Designing a minibinder for a DUF3783 domain-containing protein

The target, a DUF3783 domain-containing protein from a Thermoplasmatota archaeon: MNPGILVYGYDKHDADLICESITQTLQKPIFVTSAVDNESETINSLIDQQHQNKFEEKNTKIIMFISIKNEEIQQILKVFPINVKRPIFCGLTKHNISWPFTDLQEHLLEEQSYWEQQKSTN

The starting binder, 73 residues long: SREEIYRALEEAFQEMMEEARKNGIDPEEVIYLGFSSIMDFYEAYADEGEDVDLNFFMTFFSRFSEEVEEELQ

Modelled complex:
């Protein structure tokens, strides 16, 4: 599978900044896919289908790393654009590749909520 | 267990934040080191046969990086 990212919840300007930063960091081509207007599609479908990417500001921001090595992710994160709101970062797994994007989004928000609940009980 | 993993991650996070404040470490470097440390936890638990989802660790990292930006500016 070719390296790439799924980007969601950023307008065009911010999405372009993110993609430029990642491309420059990796110094190799990556594919970019967006779930805007295709939120019911599976992650696999978003990766494999040719669709026109739309970038639209949303309250929830997600970046999924697809076939990118941990050392490369580490560098991407070190130089992540400072004026762009940080997303929920996630990775493609053998389990979530078959999920609709809406299911991925719900799962990430539930995990984030779990962490918040653990913090308050300590 | 998830609770044991959570406590180990929170403890490592608090230690990194305290060291960063004390030594004036740039937020970007703290995020770099934090991601590496979190992924070391993931790999160690996966090597021990724990059934722990990658995105359990990635969502923790997402919260960690946001807190680093808010607290170390």

Binder helix 2 lies against the target helix carrying N70, Q74, L77 and K78. Helix 3 meets the target strand around F89, C90 and G91 and the nearby R86, and together with helix 1 it contacts the target helix running from H107 to K119.

All structures and effects described here come from prediction, and real binding may differ. Every change is made in the binder, and each design is compared with the parent sequence, the best one so far.

1. D53E lengthens a loop residue that hydrogen-bonds to target H107 and sits near the like charge of target E111. When it is introduced, the predicted complex is far weaker, with no reliable binding arrangement. The extra methylene may misplace the carboxylate. D53 stays.

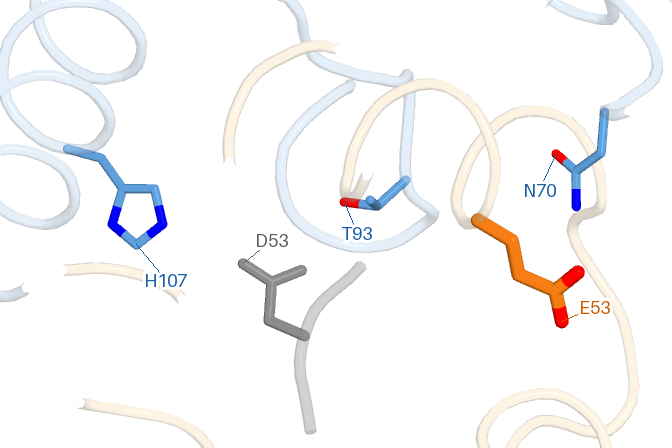
D53E laid onto the earlier design's pose near target N70, T93 and H107, with the old side chain gray, the new one orange and target residues blue. The close-ups each come from a single predicted structure, whose polar contacts are dashed; the text follows the consensus of the predictions, so the two can differ.

2. Y32L replaces a helix 2 tyrosine that rests against target Q74 and K78, with a backbone hydrogen bond to Q74. Taken alone, the variant is expected to bind about as tightly as the parent sequence. Leucine adds contact with target L77, but the hydrogen bond and binder E29's salt bridge to K78 disappear. Gains and losses may cancel, and Y32 stays.

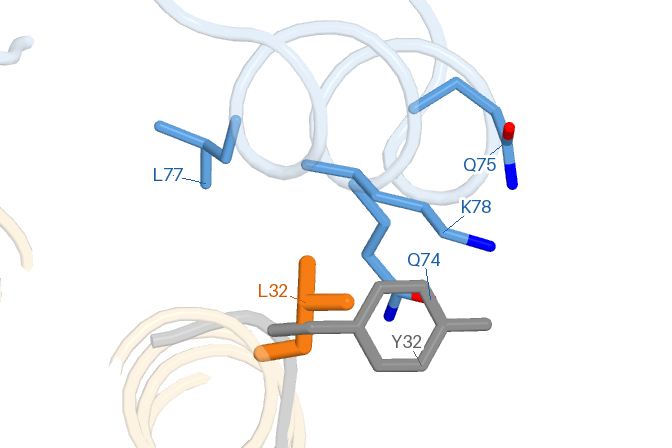
Y32L with target Q74, Q75, L77 and K78.

3. N55M alters a helix 3 residue that touches target C90 and hydrogen-bonds to the backbone of G91. With it in place, predicted binding falls sharply, and the binder has no dependable placement. Methionine probably fails because it lacks an amide to pair with the strand's backbone. N55 stays.

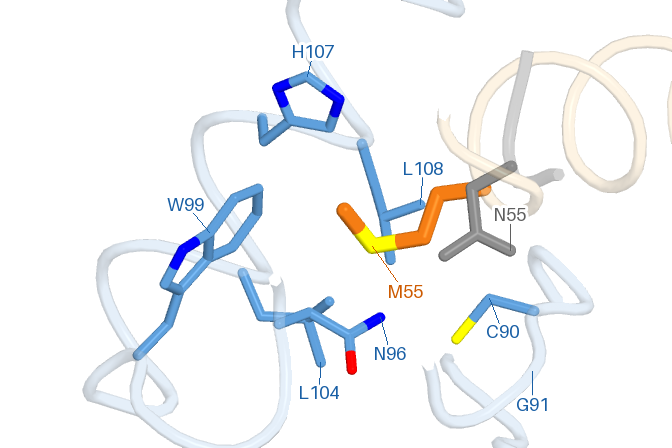
N55M with target C90, G91, H107 and L108.

4. E43R+F56I+T59I changes a residue that grazes target N70 and two that hydrogen-bond to target W115, F56 through its backbone. F56 also lies against target Y114 and W115, and T59 against L108 and E111. Should these changes be made, recognition is predicted to deteriorate severely. No trustworthy complex emerges, and the blame cannot be divided among the three. None is kept.

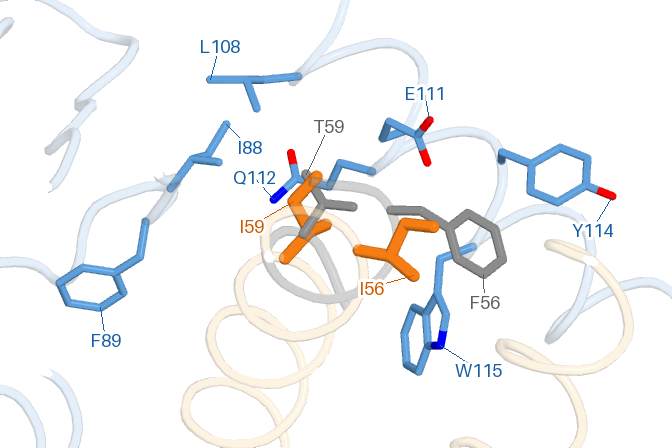
F56I and T59I with target L108, E111, Y114 and W115.

5. M58F puts a ring in place of a helix 3 methionine nestled against target F65, F89 and C90. Here, predicted binding goes up. Phenylalanine keeps those neighbours and reaches target G91, perhaps filling this hydrophobic patch more fully, although helix 2 loses some contacts. This becomes the parent sequence.

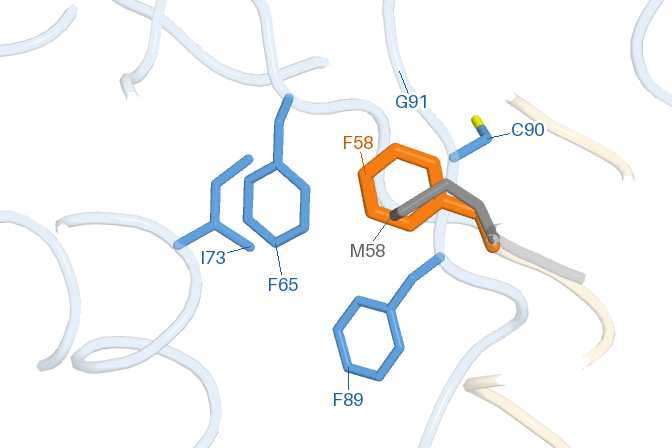
M58F with target F65, F89, C90 and G91.

6. F56H changes the ring that, in the current parent sequence, leans on target Y114. When it is introduced, the modelled complex is much weaker and has no well-defined arrangement. Histidine is smaller and more polar, and probably makes a poorer partner for this aromatic surface. F56 stays.

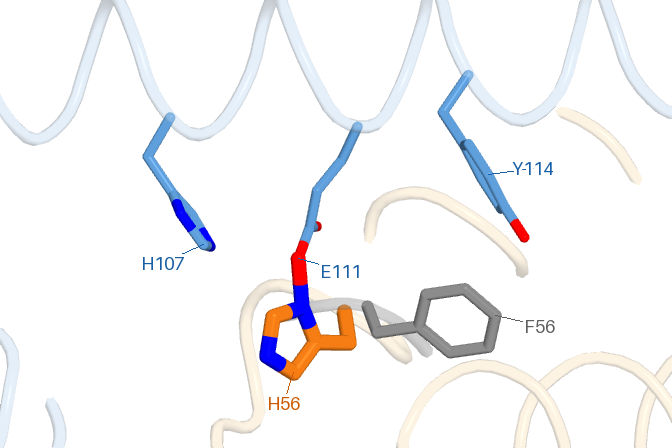
F56H with target H107, E111 and Y114.

7. T59V swaps a hydroxyl for a methyl group against target L108 and E111. Taken alone, the variant is predicted to bind far less tightly, with no credible placement. Since the shape hardly changes, the hydroxyl likely matters. It hydrogen-bonds to target W115 in the starting design, though that bond is not seen in this parent sequence. T59 stays.

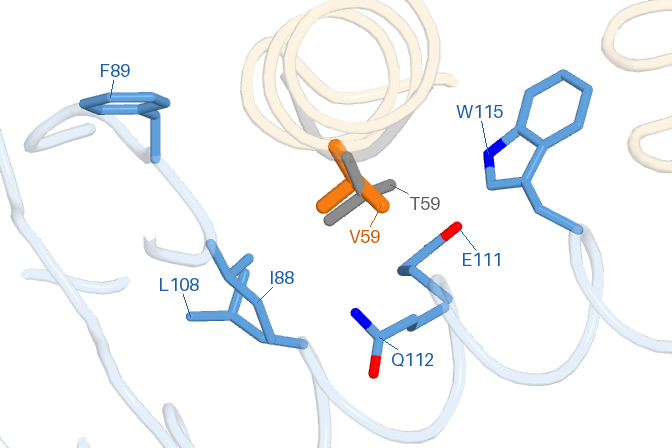
T59V with target L108, E111 and W115.

8. E28G+E69L removes two glutamates, one brushing target K78 and the other forming a salt bridge with target R86. With both in place, predicted binding rises greatly. G28 remains peripheral, L69 lies against R86, and helix 2 regains contact with target L77 and its hydrogen bond to Q74. Leucine may suit arginine's aliphatic stem, or helix 2 may sit better, but neither change is isolated. Both are carried forward.

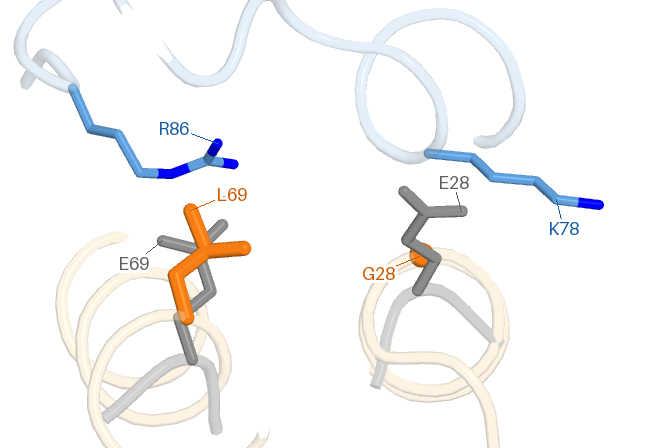
E28G and E69L with target K78 and R86.

9. F58M restores methionine where the ring touches target F65, F89, C90 and G91. Should it be made, recognition is predicted to improve. Methionine keeps these contacts except for G91, which does not explain the reversal of design 5. The preference here apparently depends on the rest of the binder, now carrying G28 and L69. M58 is carried forward.

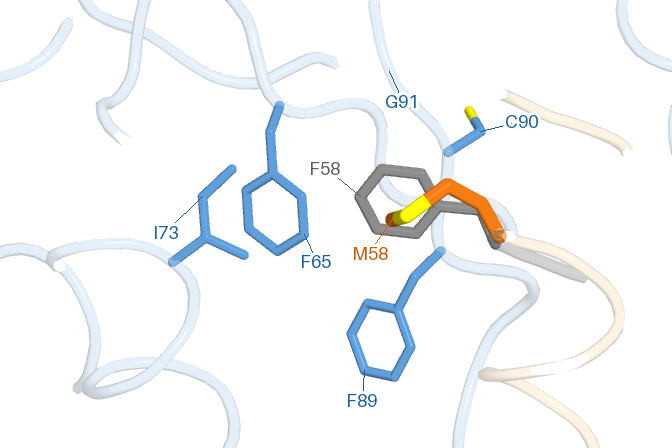
F58M with target F65, F89, C90 and G91.

10. Y6R+E29M+Y32A spans two helices. Y6 rests on target W115 and Q118 and hydrogen-bonds to the latter's backbone, E29 forms a salt bridge with target K78, and Y32 covers target Q74, Q75 and K78. For this trio, predicted binding goes up. R6 adds contact with target Y114 and hydrogen-bonds to Q118, M29 only skims K78, and A32 keeps the backbone bond to Q74. Arginine may lie well along the aromatic rings, but the credit belongs to the set, which joins the parent sequence.

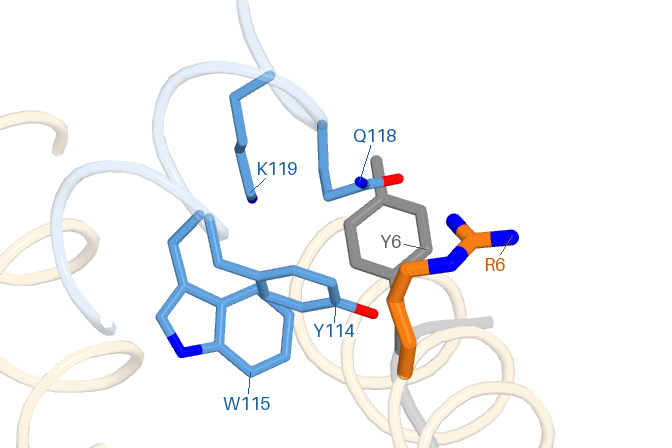
Y6R with target Y114, W115, Q118 and K119.

11. E10N changes a helix 1 residue in only glancing contact with target W115 and Q118. When it is introduced, the predicted complex is far weaker. N10 remains marginal, but binder R6 loses its hydrogen bond to Q118, and binder F56 its contact with target Y114. Glutamate may hold R6 in position from one turn away, or simply favor the helix more than asparagine does. E10 stays.

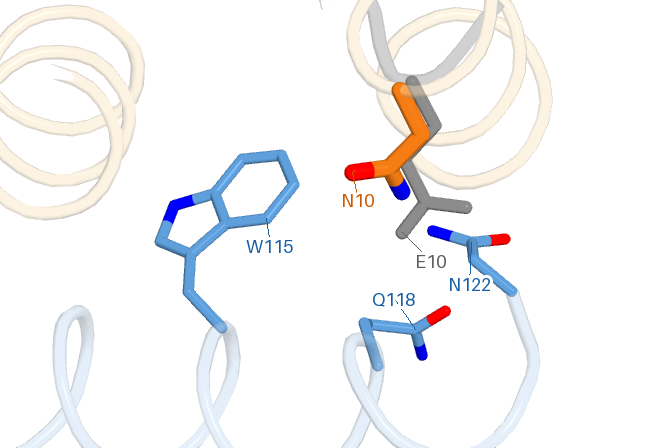
E10N with target W115, Q118 and N122.

12. R63L removes a helix 3 arginine that forms a salt bridge with target E116. Taken alone, the variant is expected to bind about as well as the parent sequence. Leucine touches target Q112, W115 and E116, so nonpolar contact may offset the lost charge pair. R63 stays.

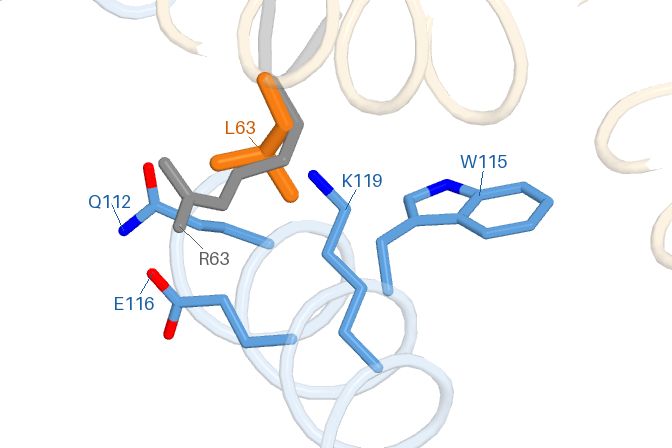
R63L with target Q112, W115, E116 and K119.

13. M58F+R63L replaces both the methionine against target F89 and C90 and the arginine paired with target E116. With the pair in place, predicted binding falls. F58 adds target F65 and G91, and L63 sits as in design 12, but binder T59 loses contact with target L108. Since R63L alone is neutral, the ring is the likelier cause, in agreement with design 9. Neither is kept.

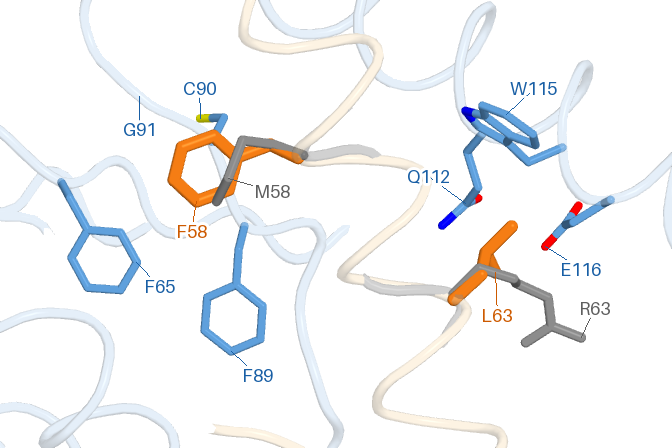
M58F and R63L with target F65, F89, C90, W115 and E116.

14. S62D+L69Q changes a serine hydrogen-bonded to the backbone of target F89 and the leucine beside target R86. Should both be made, recognition is expected to deteriorate badly, leaving no convincing complex. A carboxylate may fit poorly against the strand, though the loss of leucine could also contribute. Both are dropped.

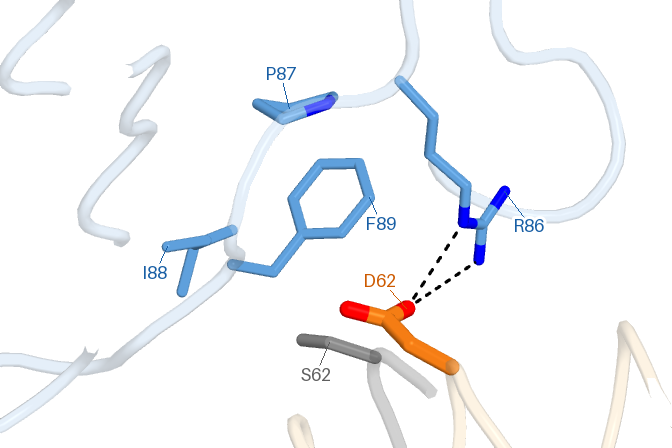
S62D with target R86, P87, I88 and F89.

15. F35I replaces the helix 2 ring spanning target N70, I73, Q74 and L77. In this case, predicted binding goes down steeply. Isoleucine keeps Q74 and L77 and gains K78, but loses N70 and I73. The hydrogen bonds from binder A32 and D53 also vanish, suggesting that the broad ring helps seat the whole binder. F35 stays.

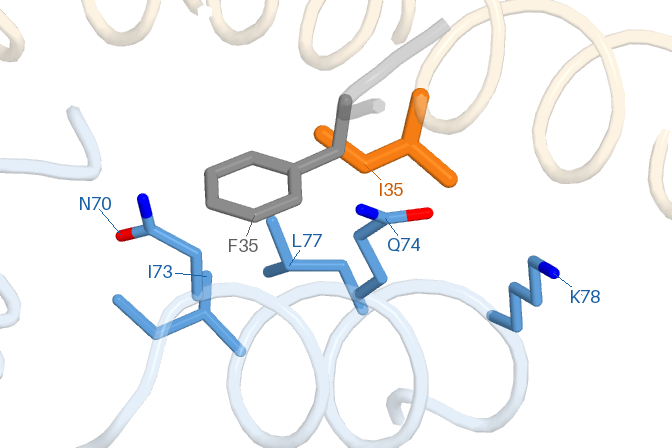
F35I with target N70, I73, Q74, L77 and K78.

16. E66D shortens a helix 3 side chain lying against target R86. When it is introduced, the predicted complex is about as tight as before. Aspartate keeps the charge but scarcely reaches R86, so close contact here seems to add little. E66 stays.

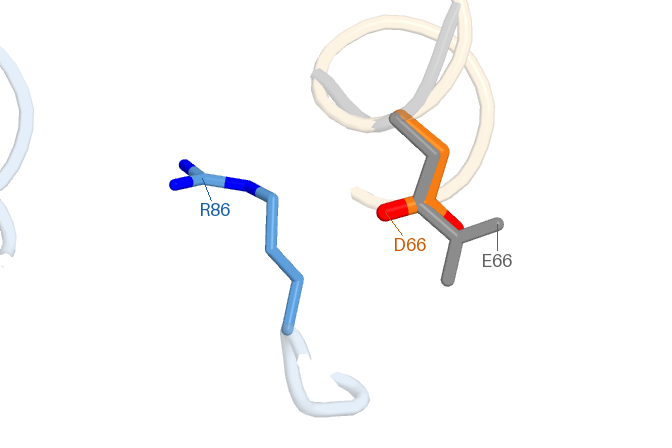
E66D with target R86.

17. L33D puts a charge on a helix 2 residue that just brushes target Q74. Taken alone, the variant is predicted to bind much as the parent sequence does. D33 is equally peripheral, which probably explains the tolerance. L33 stays.

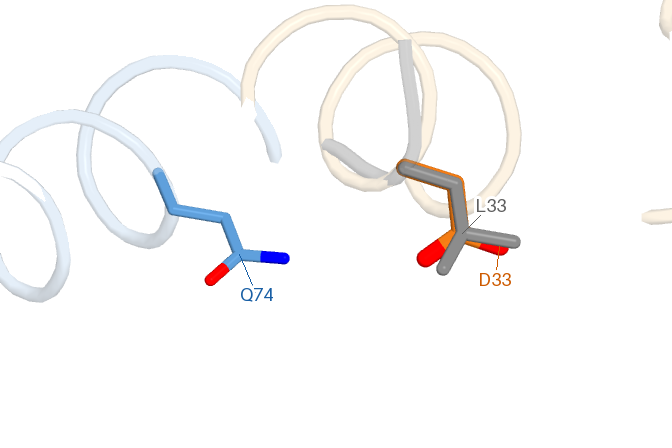
L33D with target Q74.

18. T59L+S62R+L69D changes three helix 3 residues. T59 touches target L108 and E111 and hydrogen-bonds to W115, S62 bonds to the backbone of target F89, and L69 rests against target R86. With these in place, predicted binding falls drastically, and no reliable arrangement is found. Replacing two small hydroxyl-bearing residues with bulky ones is a plausible cause, but no single change is isolated. None is kept.

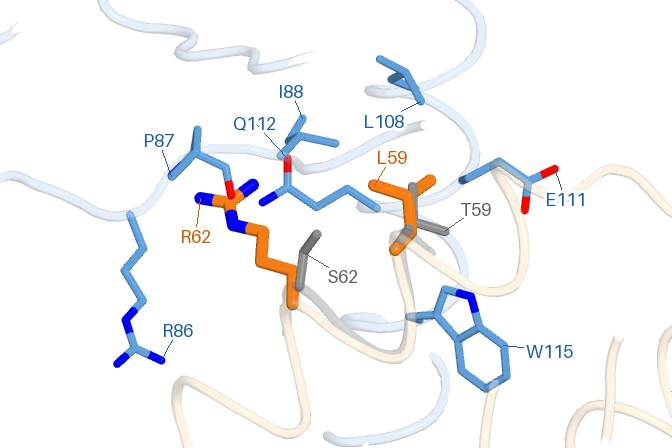
T59L and S62R with target R86, I88, L108, E111 and W115.

The best overall is design 10, which carries Y6R+E28G+E29M+Y32A+E69L and is predicted to bind far better than the start: SREEIRRALEEAFQEMMEEARKNGIDPGMVIALGFSSIMDFYEAYADEGEDVDLNFFMTFFSRFSEEVLEELQ

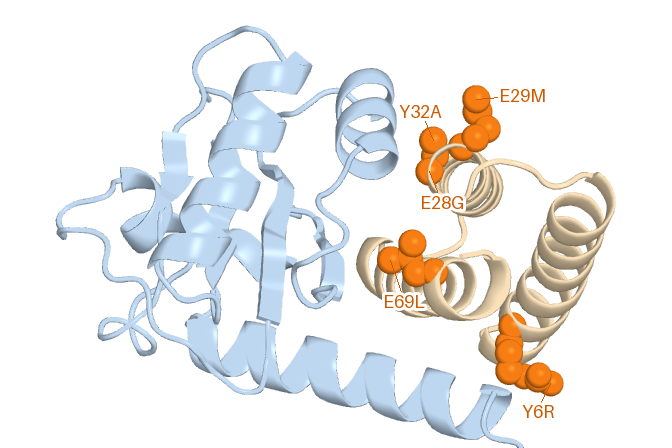
The final complex, with the target pale blue, the binder pale orange and the side chains that differ from the start as orange spheres.

For this target, the predictions favor precisely placed polar groups in and just before binder helix 3: D53 for target H107, N55 for the G91 backbone and T59 for W115. S62, bonded to the F89 backbone, probably belongs with them, though it is only changed in combinations. They also favor phenylalanine at binder positions 35, against target I73 and L77, and 56, against target Y114 and W115. Binder position 58 takes a hydrophobic side chain, preferably methionine in the final context.

Binder R6 and L69 arrive in favorable combinations, so their individual value is uncertain, while E10 is worth keeping despite its slight contact. Binder positions 32, 33, 63 and 66 tolerate the alternatives tried. The predictions argue against lengthening D53, making N55 or T59 nonpolar, shrinking F35 or F56, and putting asparagine at position 10.